Tuning a minibinder against a lipocalin-like protein from Spirosoma

Our starting design is an 80-residue minibinder that lays two helices against its target, a lipocalin-like protein from Spirosoma. Every structure here is computed, and every outcome is inferred from those models rather than measured.

Target sequence: MKKQLAFLGGFVLLLSACSSSKSPVNRTDGKAVGTAGQTNAVNGVWRFVRNVGGAATSPDRKIKLIRDKHWMFSQCDPATNITLYHHGGTYLLDGNSYAETIDYANETTGGLIGQTYRYNINVVGDTMTLTGPFNEVWARVK

Starting design: MSKKEKIEEKRDEIIDLLMEILKELVGPGNKKESSEFENRVIDVLDKYVDNADDEKKLDKAIKELKEILEEIKEKKKEQQ

A model of the two together, with the target as the first chain:
Amino acid sequence: MKKQLAFLGGFVLLLSACSSSKSPVNRTDGKAVGTAGQTNAVNGVWRFVRNVGGAATSPDRKIKLIRDKHWMFSQCDPATNITLYHHGGTYLLDGNSYAETIDYANETTGGLIGQTYRYNINVVGDTMTLTGPFNEVWARVK
Amino acid sequence: MSKKEKIEEKRDEIIDLLMEILKELVGPGNKKESSEFENRVIDVLDKYVDNADDEKKLDKAIKELKEILEEIKEKKKEQQ
Repeated sequence: MKKQLAFLGGFVLLLSACSSSKSPVNRTDGKAVGTAGQTNAVNGVWRFVRNVGGAATSPDRKIKLIRDKHWMFSQCDPATNITLYHHGGTYLLDGNSYAETIDYANETTGGLIGQTYRYNINVVGDTMTLTGPFNEVWARVK
Repeated sequence: MSKKEKIEEKRDEIIDLLMEILKELVGPGNKKESSEFENRVIDVLDKYVDNADDEKKLDKAIKELKEILEEIKEKKKEQQ
């Protein structure tokens, strides 16, 4: 049994088909929101809520921290209270284009160090939506 | 400084402490022990930070996060 298939960060299936979900030339809805272009709006402690279009997920403890060009992610298995994923690094934000790079990771996702994941990011008040290799809705802890 | 500005400053300090704590927990070490620290951090968020426009709750969060960070640093010294 292979427990070290280190892609439980919620991104694995989208990587294999990532180019098919890219926005065509007439996909400007994320760009038109523009409100996510301010770096201060992305700063925060964020809890995962659900996938875009999905129901609220199980109570996996997924948190994301974003501040001052740095990001971190942690996911804990609620059944065992053992951390599954713990990684982070730097990000670049240009308008609604958000690109995060894994610079450090726990053993589970250490093989992902050096990878960059690119999203369209939209922050409206206390809700952050990331669309790209994964499609996620996050709520600000405040 | 206004009350709103004090609350925002405390929230900024909390984010900085969280980043430092989680960064310290990265890397080789006891996975069960690291998970216990991380769960304590999440409990602080649940208890004192979520829905908190309350300086006293945010001060408690800051105090507990500083204690957690110091415990992590001491454990890492013992493991050298």

The binder's first helix lies across target strands bearing Val45, Leu65, Arg67 and Met72, and the loop after it reaches Tyr104. Its second helix runs past the target's Asn81, Ile82 and Thr83 toward Arg47, and the next loop pairs backbones with target Lys142. This design is our current lead as the first round begins.

1. So, M19F: good idea or bad idea for binding? Good idea; predicted affinity rises. Met19, on the first helix, rests against the target's Leu65, His70, Trp71 and Met72. Phenylalanine keeps these neighbours and adds Ile66, while binder Ile15 picks up target Val45. A broad, rigid ring probably covers this largely nonpolar patch more fully. The mutation is carried forward into the current lead.

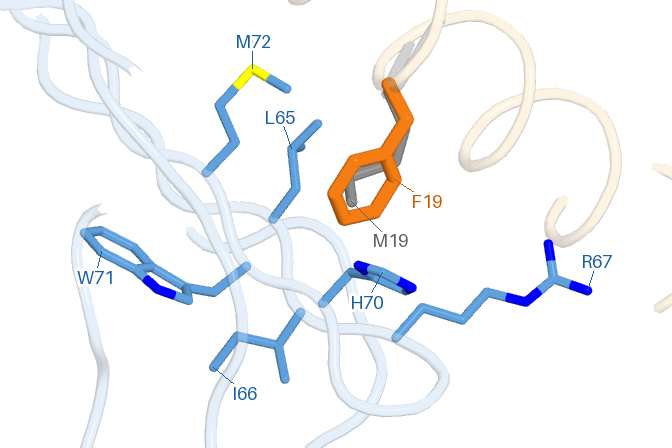
M19F beside target Leu65, Ile66, Arg67, His70, Trp71 and Met72, with the old side chain gray, the new one orange and target residues blue. The close-ups each come from a single predicted structure, whose polar contacts are dashed; the text counts only contacts that most of the models share.

2. Would the E38N variant outcompete the current lead for the target? Plausibly not; the predictions are evenly matched. Glu38, on the second helix, hydrogen-bonds to target Ser74, Thr83 and His86. The shorter asparagine keeps only the bond to Thr83, which suggests that glutamate's polar network brings little net benefit. Glu38 stays for the next round.

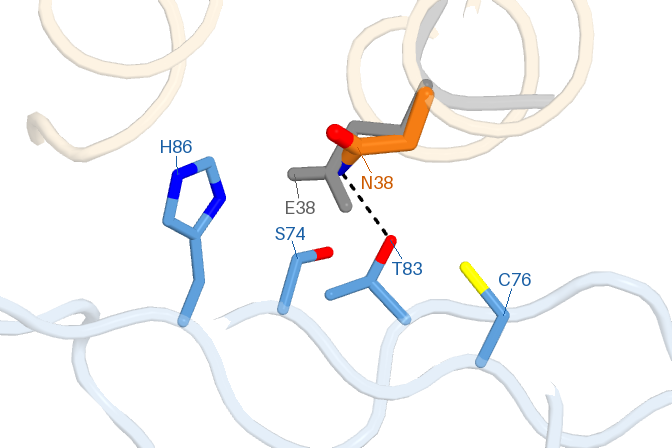
E38N with target Ser74, Cys76, Thr83 and His86.

3. Is predicted binding lower or higher after K31I? Neither; it is essentially the same. Lys31, early in the second helix, leans on target Ile82 and hydrogen-bonds to Thr108. Isoleucine makes no lasting contact with the target, so those interactions appear dispensable. The current lead is unchanged.

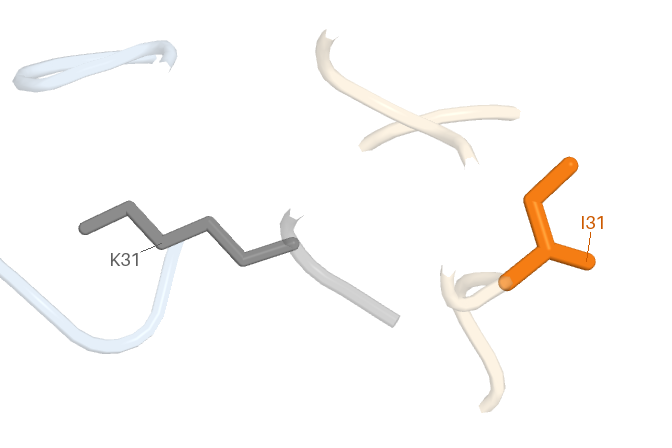
K31I, with the old binder laid onto the new pose and no target residue near enough to draw.

4. Is F19E an upgrade? No, it is predicted to be a severe downgrade. Phe19 covers the target patch running from Leu65 to Met72, whereas with glutamate the binder finds no dependable placement at all. We have no new contacts to interpret, but removing the ring and burying a charge among nonpolar groups is a likely cause. Phe19 stays.

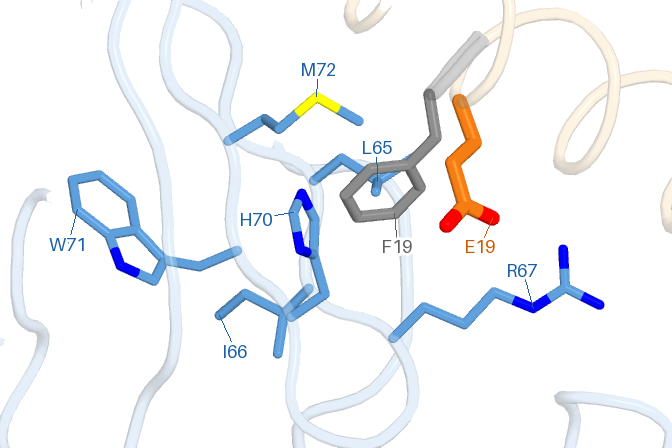
F19E with target Leu65, Ile66, Arg67, His70, Trp71 and Met72.

5. Is the L22K variant a stronger or weaker binder than the current lead? Weaker, by prediction. Leu22, on the first helix, nestles against target Leu65, Met72 and His86. Lysine keeps those contacts and adds a hydrogen bond to Ser74, but binder Glu38 lets go of target Thr83. The new bond probably cannot repay the cost of taking a charged group out of water. We keep leucine.

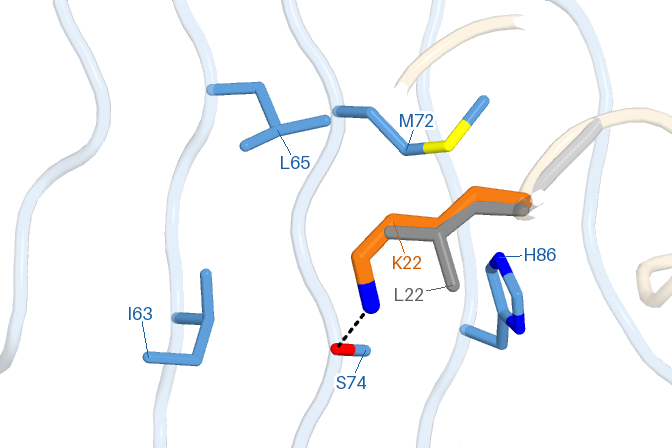
L22K with target Ile63, Leu65, Met72, Ser74 and His86.

6. What about S35T: good idea or bad idea? Bad idea; predicted binding drops sharply. Ser35, on the second helix, touches target Ile82 and hydrogen-bonds to Thr83, including its backbone. Threonine preserves all this and also touches Asn81, while binder Lys31 comes away from target Ile82. The extra methyl may crowd a close fit, though the contacts hardly explain so large a fall. Serine remains.

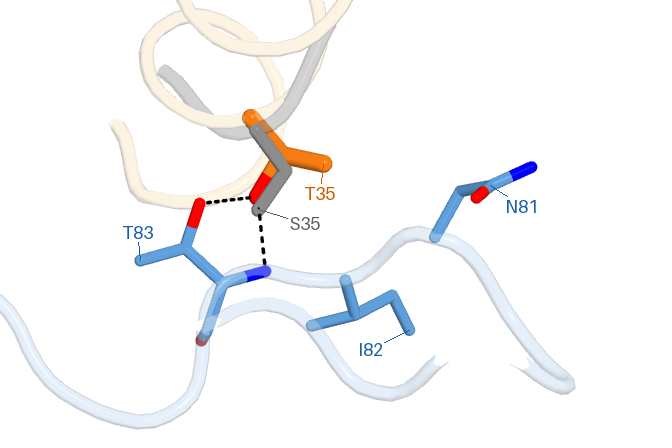
S35T with target Asn81, Ile82 and Thr83.

7. Would the S35N variant outcompete the current lead? No, the model suggests it would lose. Asparagine reproduces serine's contacts with target Ile82 and Thr83, but look farther along the helix: binder Lys31 loses target Ile82 and Thr108, and binder Ile42 loses target Arg61. A larger side chain may be nudging the helix out of place. The mutation is dropped.

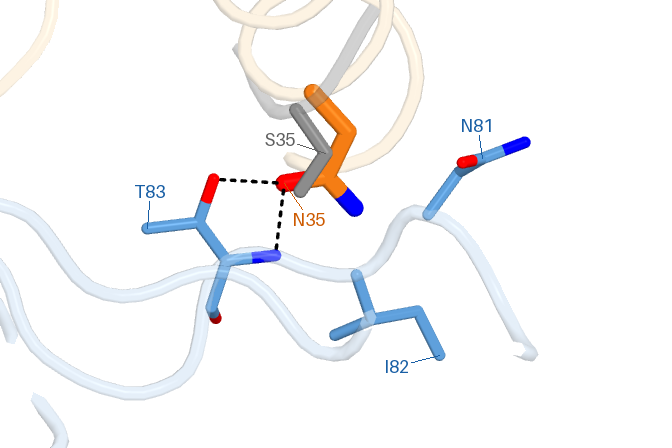
S35N with target Asn81, Ile82 and Thr83.

8. Is binding expected to be lower or higher after K31Y? Lower. Tyrosine trades lysine's contacts with target Ile82 and Thr108 for a hydrogen bond to the backbone of Glu107. Isoleucine gave up the same contacts harmlessly, so their loss is unlikely to be the explanation. Perhaps the bulky ring sits awkwardly beside this target loop. Lys31 stays.

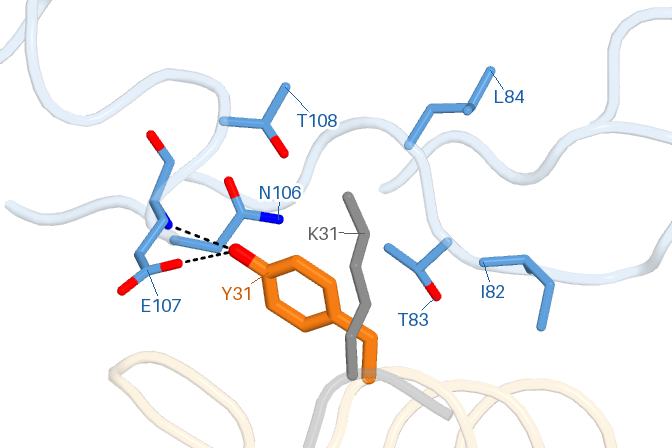
K31Y with target Ile82, Thr83, Asn106, Glu107 and Thr108.

9. Is S35V an upgrade? No, a predicted downgrade. Valine touches target Asn81 and Ile82 but has no hydroxyl to make serine's bonds to Thr83, and neighbouring contacts rearrange. Yet threonine kept those bonds and fared worse still. What threonine, asparagine and valine share is extra bulk, so size is the likelier common problem. We keep serine.

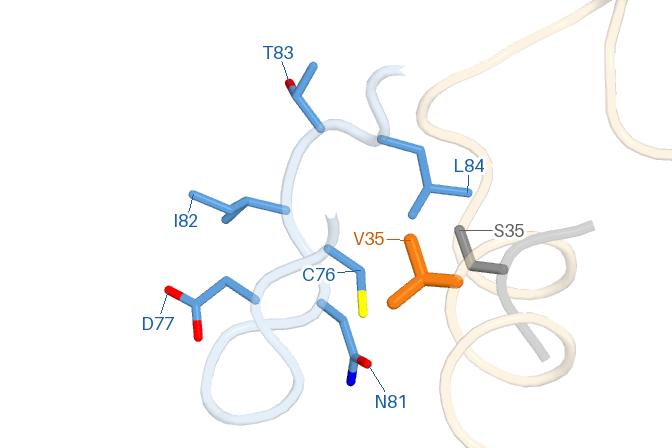
S35V with target Cys76, Asn81, Ile82 and Thr83.

10. Is the R11E variant stronger or weaker than the current lead? Much weaker, the model says. Arg11, on the first helix, lies against target Lys142, and glutamate adds a salt bridge to that lysine. Around it, however, contacts shift: binder Asn51 loses its backbone pairing with Lys142, and binder Val49 moves from target Val141 to Lys142. An attractive charge pair apparently cannot offset this rearrangement. Arginine stays.

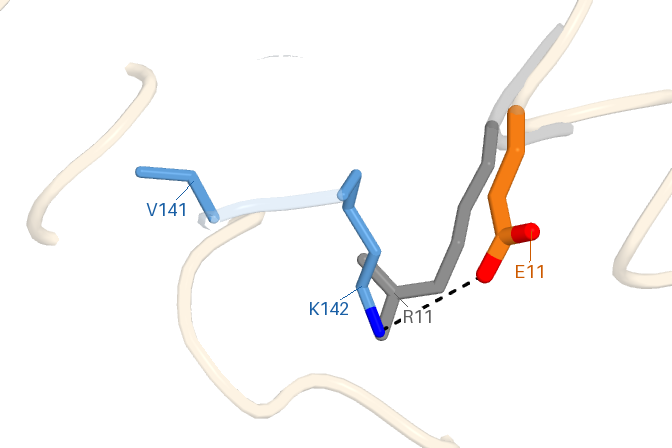
R11E with target Val141 and Lys142.

11. And V26K, good idea or bad idea? Bad idea; expected affinity falls a long way. In the current lead, Val26 sits in the loop between the helices, against target His86, Tyr104, Ala105 and Asn106. Lysine retains only Tyr104, and binder Lys23 loses its own contact with that ring. A compact nonpolar group seems to fill this corner far better than a long charged one. Valine remains.

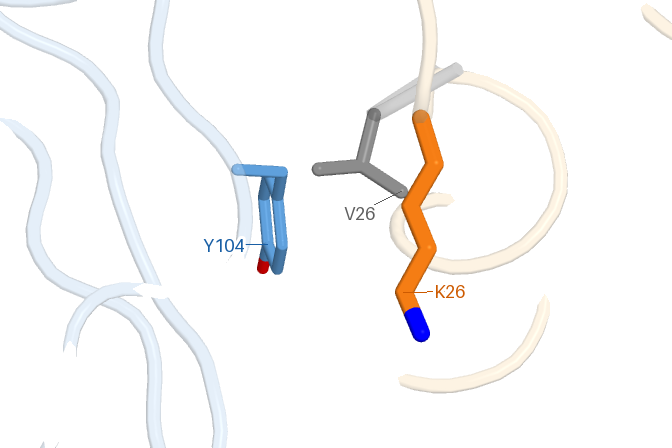
V26K with target Tyr104, the old binder laid onto the new pose.

12. Would the R11M variant outcompete the current lead? No, it would plausibly lose by a wide margin. Like arginine, methionine lies against target Lys142, but binder Asn51 switches its backbone pairing from Lys142 to Val141. Both replacements for Arg11 disturb that pairing, so arginine may help position the binder's nearby loop, although its direct contact does not show how. The mutation is set aside.

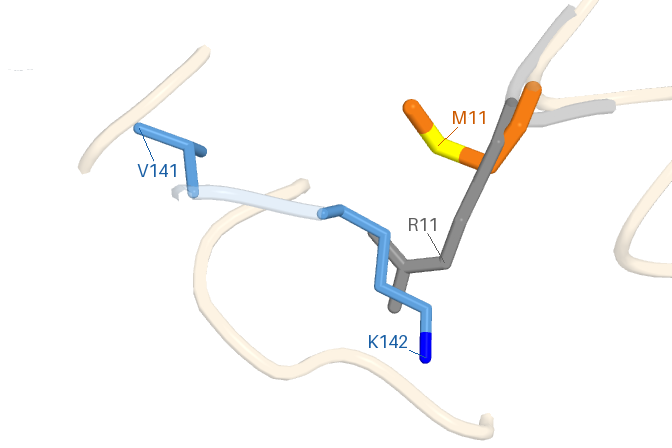
R11M with target Val141 and Lys142.

13. Is modelled binding lower or higher after D50I? Lower. Asp50, in the loop after the second helix, forms a salt bridge with target Arg47 and rests on Val141. Isoleucine only grazes Val141 and Lys142. It seems to surrender a useful charge pair without finding a nonpolar seat in return, so we keep aspartate.

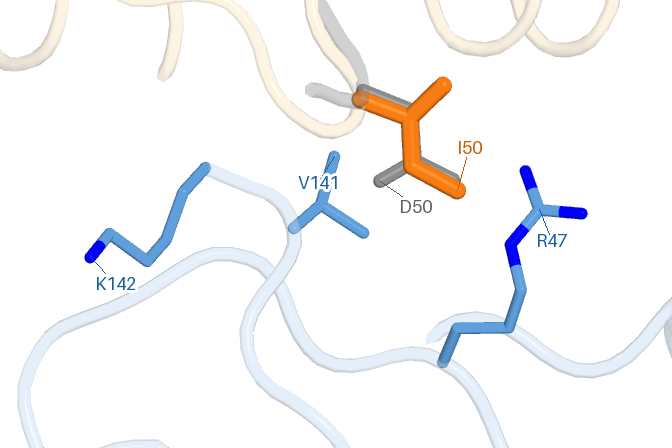
D50I with target Arg47, Val141 and Lys142.

14. Is E38M an upgrade? Yes, a predicted upgrade. Methionine gives up glutamate's hydrogen bonds to target Ser74, Thr83 and His86, and instead settles against Ser74 and His86. Asparagine had already suggested that much of the network was expendable. Methionine probably fills the space without the cost of stripping water from a polar tip. It joins Phe19 in the current lead.

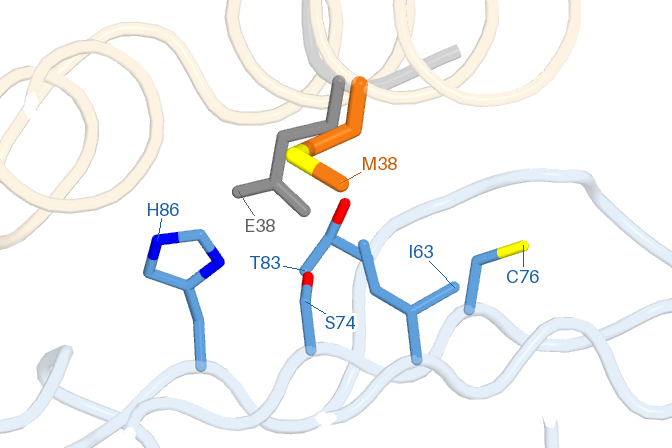
E38M with target Ile63, Ser74, Cys76, Thr83 and His86.

15. Is the M38F variant stronger or weaker than the current lead? Weaker, according to the prediction. Phenylalanine keeps methionine's contact with target Ser74, leaves His86, and reaches Arg61, Ile63 and Cys76. Meanwhile binder Ile15, on the other helix, loses target Gly44 and Val45. The rigid ring may shift the whole binder, so wider local contact need not mean a better fit. Met38 stays.

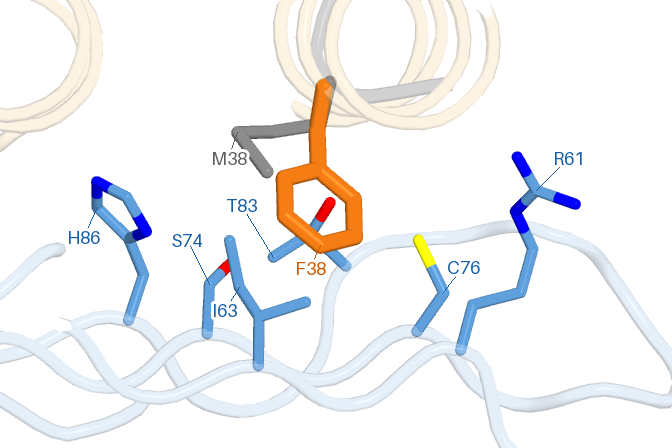
M38F with target Arg61, Ile63, Ser74, Cys76, Thr83 and His86.

16. L25H: good idea or bad idea for binding? Bad idea; the predicted drop is steep. Leu25, at the end of the first helix, only brushes target His86. Histidine makes firmer contact there, but binder Ile15, Asn39 and Ala52 lose interactions with target Gly44, Asn81 and Lys142, respectively. Such scattered losses hint that leucine supports the binder's own shape, though the contacts cannot establish this. We keep leucine.

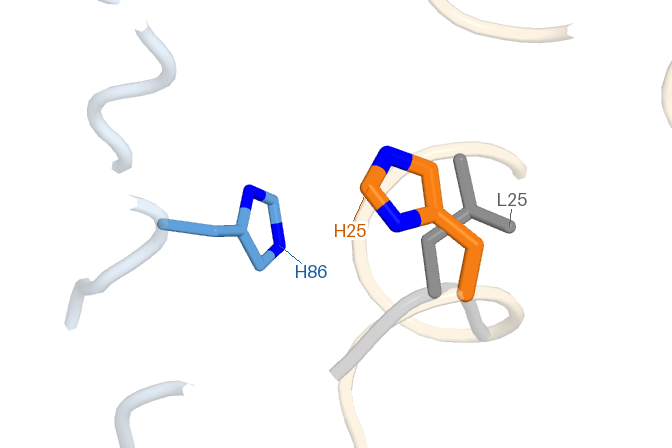
L25H with target His86.

The best design overall carries M19F and E38M. Its modelled interface is confident, and it is predicted to bind far better than the starting design.

Final design: MSKKEKIEEKRDEIIDLLFEILKELVGPGNKKESSEFMNRVIDVLDKYVDNADDEKKLDKAIKELKEILEEIKEKKKEQQ

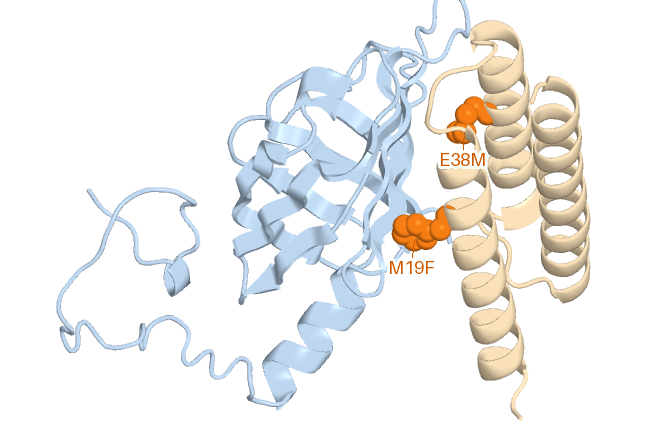
The whole final complex, with the target pale blue, the binder pale orange and the side chains that differ from the start as orange spheres.

What, then, does this target want from a binder? The predictions favor a nonpolar centre: phenylalanine at binder position 19 and leucine at 22 over the target's Leu65 and Met72, and a compact valine at 26 against its Tyr104 and Ala105. At binder position 38 they favor flexible, uncharged methionine beside target Ser74 and His86, ahead of either polar side chains or a phenyl ring.

Around that centre, they favor a small serine at binder position 35 against target Thr83, aspartate at 50 facing target Arg47, arginine at 11 beside target Lys142, and leucine at 25. The final model also retains salt bridges from binder Asp12 and Asp16 to target Arg67, and from binder Asp46 to target Arg47, though no round tests these residues. Binder position 31 tolerates isoleucine but not tyrosine.

The predictions argue against charges at binder positions 19, 22 and 26, extra bulk at 35, and any new local contact that comes at the expense of the fit elsewhere.